Researcher: The target is a STAS domain-containing protein from Ignatzschineria, possibly just one domain of it.

Its sequence is: MEKRIAEVVEEASIYQLKGCFDKFTIPEKWKQLKGQWESNPPSVIDLSGVEECDSALIALLVEAKRLSPNLAIDSIPENLVQLLELYQVKDLFS

The starting minibinder, 85 residues long, is: SNLEEEFKSNEELIKEAIKQLKEVGISDEEIEEYKKKGVIDEDAESPTEAALYFLFNIGNVVPEKKRDPIAKIGMQLLKIVLENQ

Where does it sit?

Modeller: Its third and fourth helices lie against a mostly helical site that includes target W30, A59, V62 and Y87. Every structure and effect here comes from computer prediction, with nothing measured in a lab. Each mutant is compared with the parent, the best design so far, and replaces it only by doing better.

Researcher: What about N60E with L78W? Binder N60 grazes target K23 and F24, while L78 rests on target V62.

Modeller: The pair is predicted to be harmful, leaving no reliable pose. Tryptophan may be too bulky beside V62, but the two effects cannot be separated.

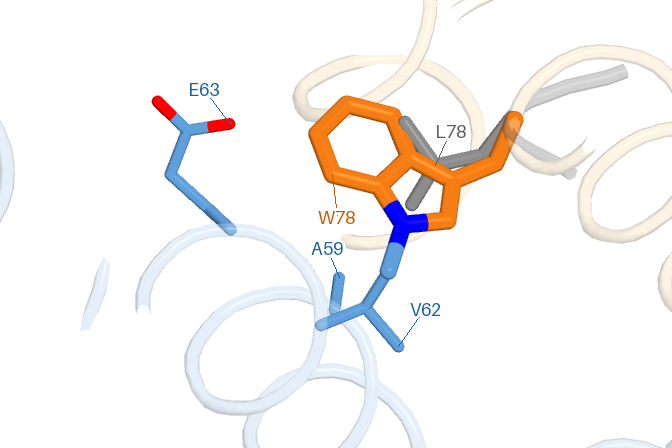
L78W is shown with the old side chain gray, the new one orange, and target A59, V62 and E63 blue. Here and below, any dashes link polar atoms that lie close in one sampled model; the text follows the consensus of the predictions, so the two can differ.

Researcher: And G59M, where helix 3 just brushes target K23?

Modeller: That is predicted to be harmful. The binder's placement becomes uncertain, perhaps because there is little room for a side chain here.

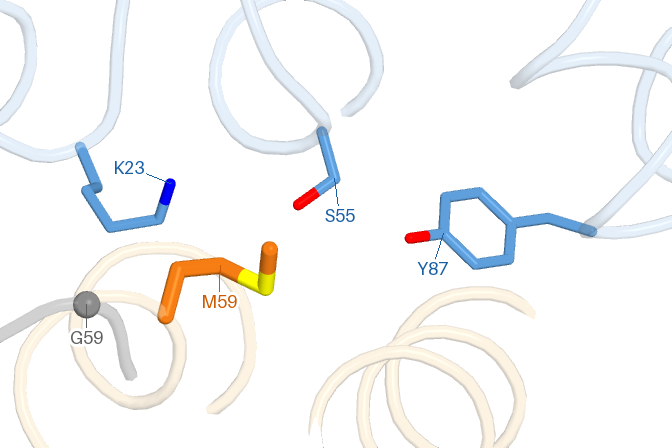
G59M is overlaid on the parent's pose, near target K23, S55 and Y87.

Researcher: Binder L55 lies against target A59. What does L55K do?

Modeller: The prediction is a harmful change, with no dependable pose. Burying a charge against alanine's methyl group is probably costly.

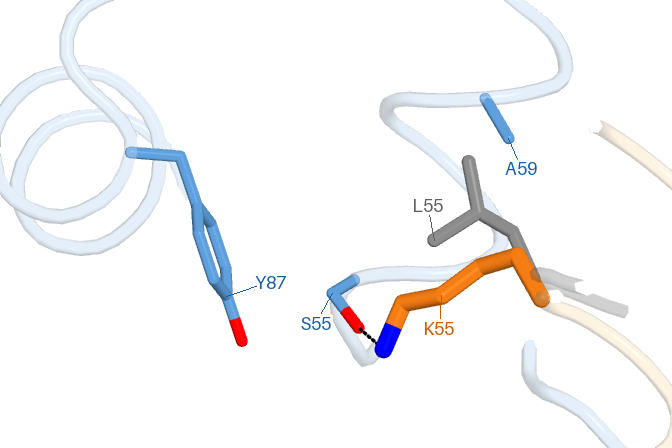
L55K appears with target S55, A59 and Y87.

Researcher: K79, in helix 4, only skims target Q88 and L92. How does K79G fare?

Modeller: It is predicted to be harmful, and no clear arrangement emerges. Such faint contacts hardly explain that, though glycine may loosen the helix.

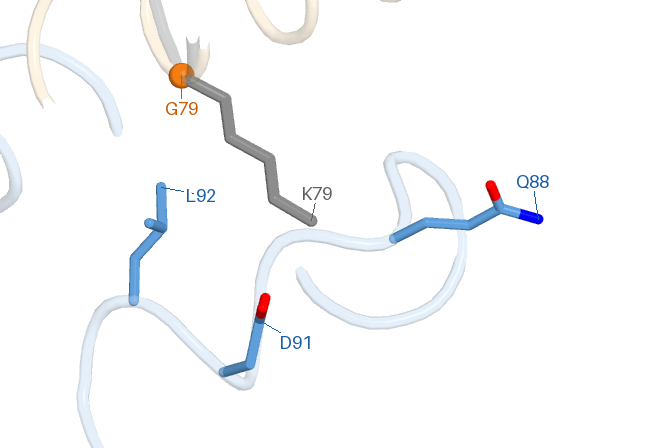
K79G is overlaid on the parent's pose, near target Q88, D91 and L92.

Researcher: And K79F, at that same lightly touching position?

Modeller: Also harmful in the prediction, again without a trustworthy pose. With both replacements losing, lysine's charge may matter.

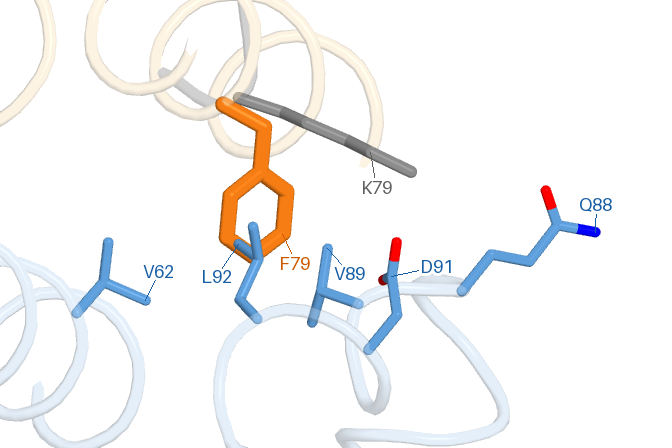
K79F is overlaid on the parent's pose, near target V62, Q88, V89, D91 and L92.

Researcher: What about L78P, replacing the leucine on target V62?

Modeller: It is predicted to be harmful. The complex becomes uncertain, plausibly because proline disrupts the backbone hydrogen bonds of helix 4.

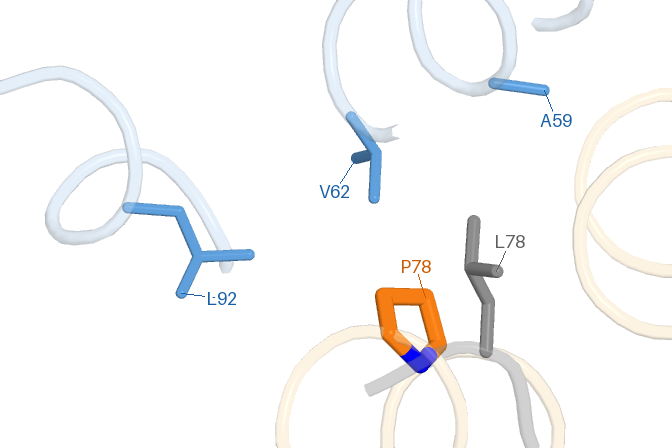
L78P is drawn with target A59, V62 and L92.

Researcher: Take T48F with L82Y. Binder T48 scarcely reaches target E63 and R66, and L82 meets target V62 and R66.

Modeller: Together they are predicted to be very helpful, and both carry forward. F48 lies against target V62, E63 and R66, while Y82 keeps leucine's partners and adds target K65 and L92. Binder L78 also gains target A59, and binder Q85 gains R66. The rings probably cover more surface, though neither earns the credit alone.

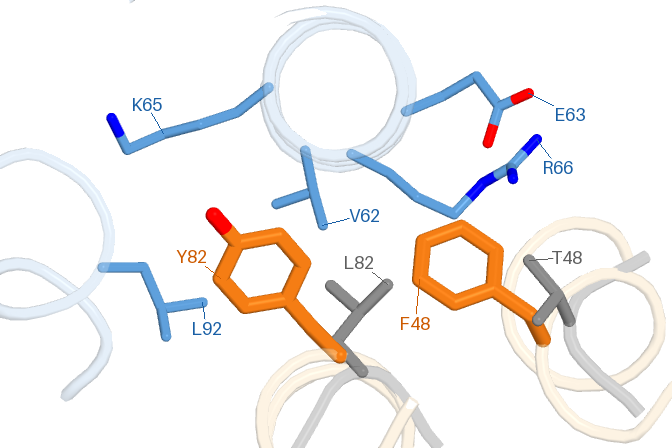
T48F and L82Y appear with target V62, E63, K65, R66 and L92.

Researcher: How about L52F with A71G? Binder L52 touches target W30, A59 and E63, and A71 touches target Y87.

Modeller: This mutant is predicted to be very harmful and cannot be placed reliably. Crowding by phenylalanine, a helix weakened by glycine, or both could be responsible.

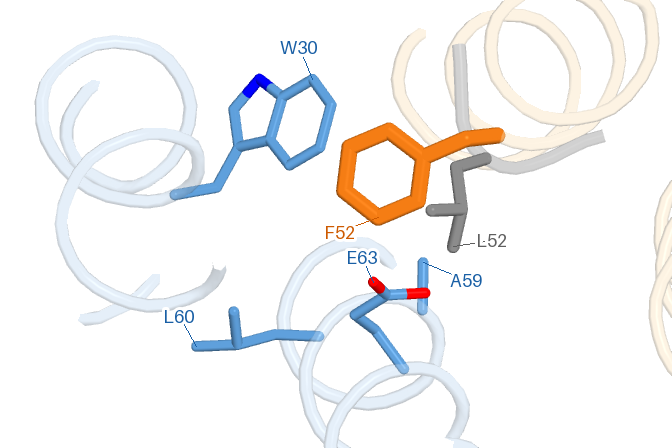
L52F is shown with target W30, A59, L60 and E63.

Researcher: Binder R67 sits near target K23, another positive charge. What does R67F do?

Modeller: It is predicted to be helpful and joins the parent. F67 only grazes target S55 and Y87, so relief from repulsion is a likelier cause than new packing.

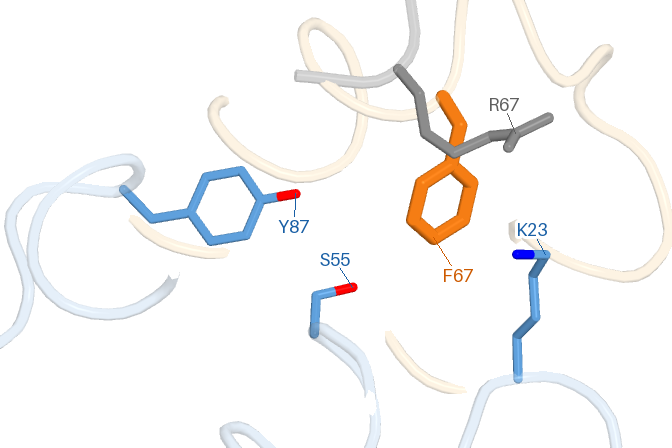
R67F is drawn with target K23, S55 and Y87.

Researcher: And L78F, now that this leucine contacts target A59 and V62?

Modeller: Very harmful, by the prediction, with no convincing pose. Alongside the tryptophan mutant, it suggests that this spot fits leucine better than a ring.

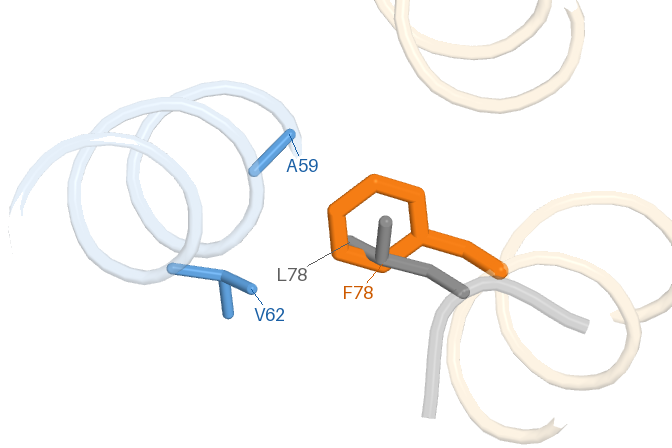
L78F appears beside target A59 and V62.

Researcher: Binder D68 hydrogen-bonds to target Y87. What happens with D68F?

Modeller: It is predicted to be harmless but no improvement, so D68 stays. The ring rests on target L86 and Y87, perhaps offsetting the lost bond.

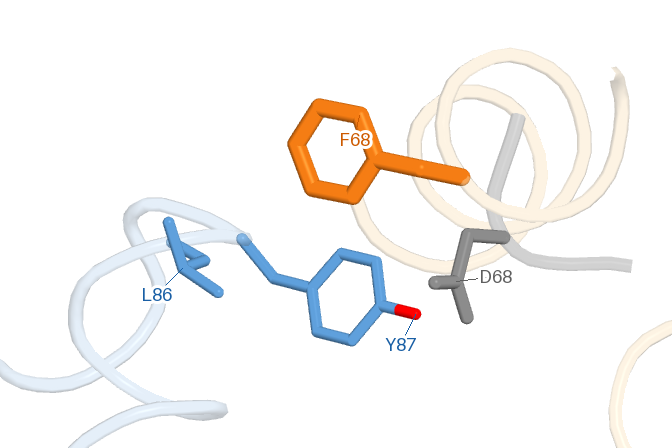
D68F is shown beside target L86 and Y87.

Researcher: What about L52A, at the leucine against target A59 and E63?

Modeller: That is predicted to be very harmful. A52 makes no lasting contact, and binder K79 loses the salt bridge to target D91 and the contact with L92 that it has in the parent. Alanine seems too short to span the gap.

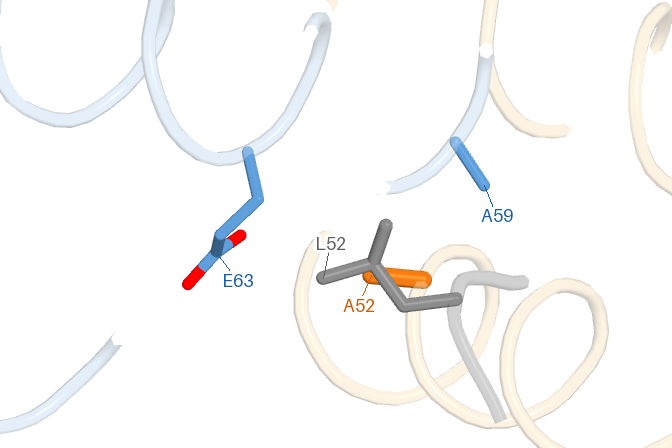
L52A is drawn with target A59 and E63.

Researcher: Binder F56 nestles among target I26, W30, A59 and L60. How does F56Q fare?

Modeller: The predicted effect is very harmful. Q56 touches target P27 instead, binder L52 leaves A59, and binder F48 trades target V62 and R66 for W30 and A59. Binder E45 gains a salt bridge to target K34, but losing a hydrophobic anchor apparently lets the binder slip.

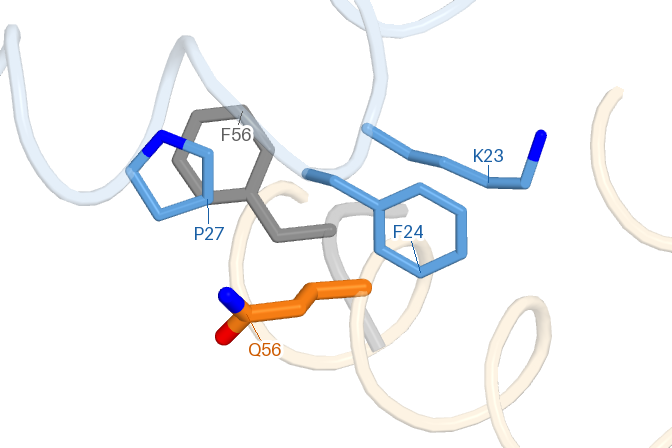
F56Q appears near target K23, F24 and P27, with the parent overlaid on the mutant's pose.

Researcher: And M75P? That methionine reaches target S55, I58, Y87 and V89.

Modeller: It is predicted to be very harmful, leaving the pose unresolved. Proline likely both removes that packing and distorts helix 4.

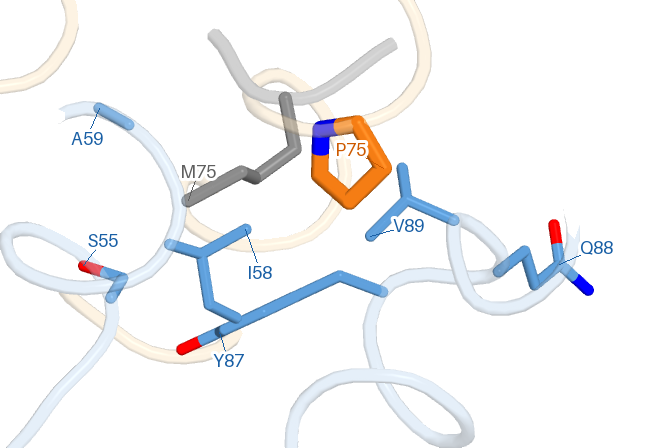
M75P is overlaid on the parent's pose, near target S55, I58, Y87 and V89.

Researcher: Binder Y53 leans on target W30. What does Y53R do?

Modeller: The change is predicted to be helpful and is kept. R53 still lies on W30, although near the like charge of target K31. Binder E45 forms a salt bridge with target K34, the backbone of binder G59 hydrogen-bonds to target K23, and binder N60 bonds to K23's backbone. Arginine can stack on tryptophan, and the added polar contacts may outweigh the repulsion.

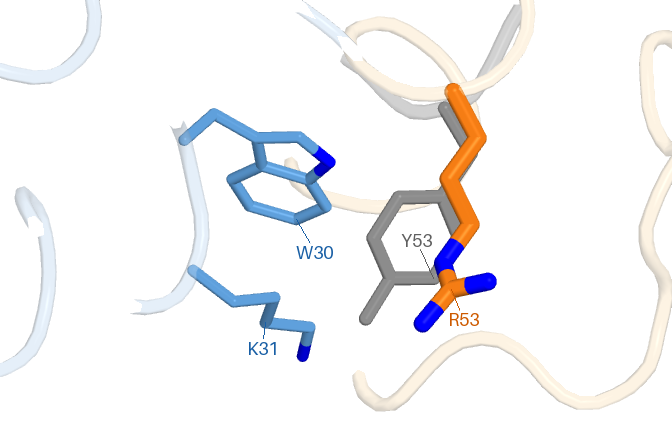
Y53R is shown with target W30 and K31.

Researcher: What about L52R, where leucine meets target A59 and E63?

Modeller: It is predicted to be very harmful. R52 touches target W30 and E63 but not A59. Binder E49 and R53 lose W30, and the E45 salt bridge breaks, although binder F56, F67 and K79 gain target P27, K23 and Q88 respectively. A long, charged side chain probably cannot seat as leucine does.

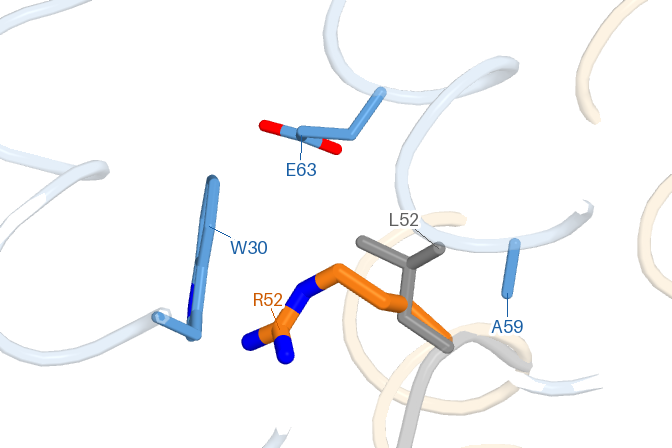
L52R appears with target W30, A59 and E63.

Researcher: Binder Y82 covers target V62, K65, R66 and L92. And Y82W?

Modeller: Very harmful, according to the prediction. W82 keeps the same partners, so local contacts don't explain it. Elsewhere, binder E64 gains a salt bridge to target K23 and binder F67 meets target K23 and D54, while binder E45 loses its salt bridge and F48 loses target E63. The larger ring may nudge the whole binder.

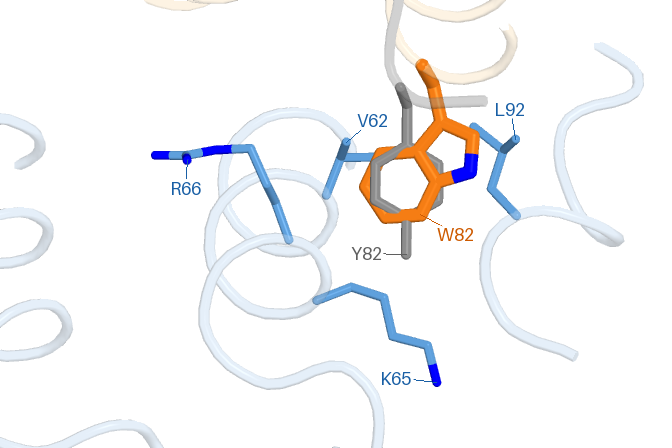
Y82W is drawn with target V62, K65, R66 and L92.

Researcher: What about F48M, replacing the ring on target V62, E63 and R66?

Modeller: It is predicted to be helpful and carries forward. M48 retains only R66, and binder N60 settles against target K23. Binder E45 loses its salt bridge, and binder K72 its hydrogen bond to target Q88. These contacts don't readily explain the gain.

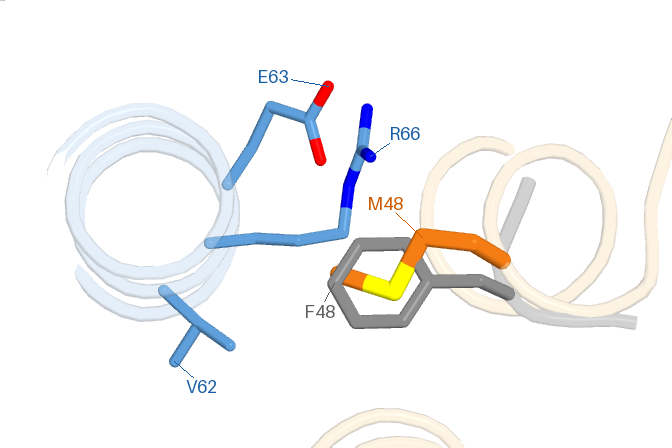
F48M is shown with target V62, E63 and R66.

Researcher: Which design is best overall?

Modeller: The one carrying T48M, Y53R, R67F and L82Y. It is predicted to be far better than the start, with a confidently modelled interface.

Its sequence is: SNLEEEFKSNEELIKEAIKQLKEVGISDEEIEEYKKKGVIDEDAESPMEAALRFLFNIGNVVPEKKFDPIAKIGMQLLKIVYENQ

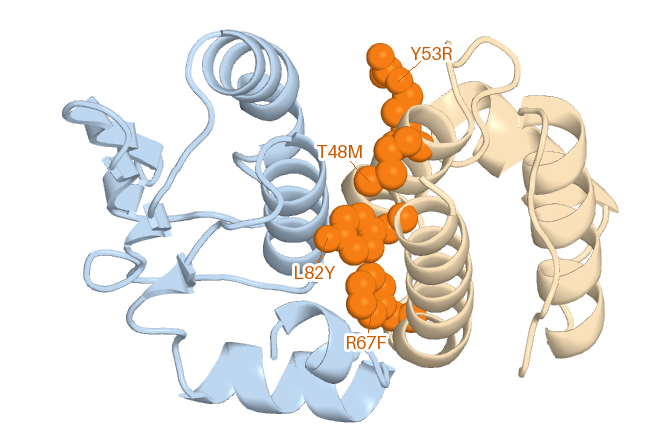
The final complex shows the target pale blue, the binder pale orange, and side chains that differ from the start as orange spheres.

Researcher: So what does this target want from a binder?

Modeller: The predictions favor a closely fitted hydrophobic core on two helices. Binder L52, L55 and L78 surround target A59, binder F56 sets a ring among target I26, W30 and L60, and binder M75 reaches target I58 and Y87.

Around that core, they favor tyrosine over tryptophan at binder position 82, methionine over phenylalanine at 48, arginine at 53 against target W30, and lysine at 79 near target D91. At 67, near target K23, uncharged phenylalanine does better than arginine, while 68 accepts aspartate or phenylalanine.

They disfavor charged or polar replacements in the core, shrinking L52, enlarging L78, and proline in helix 4.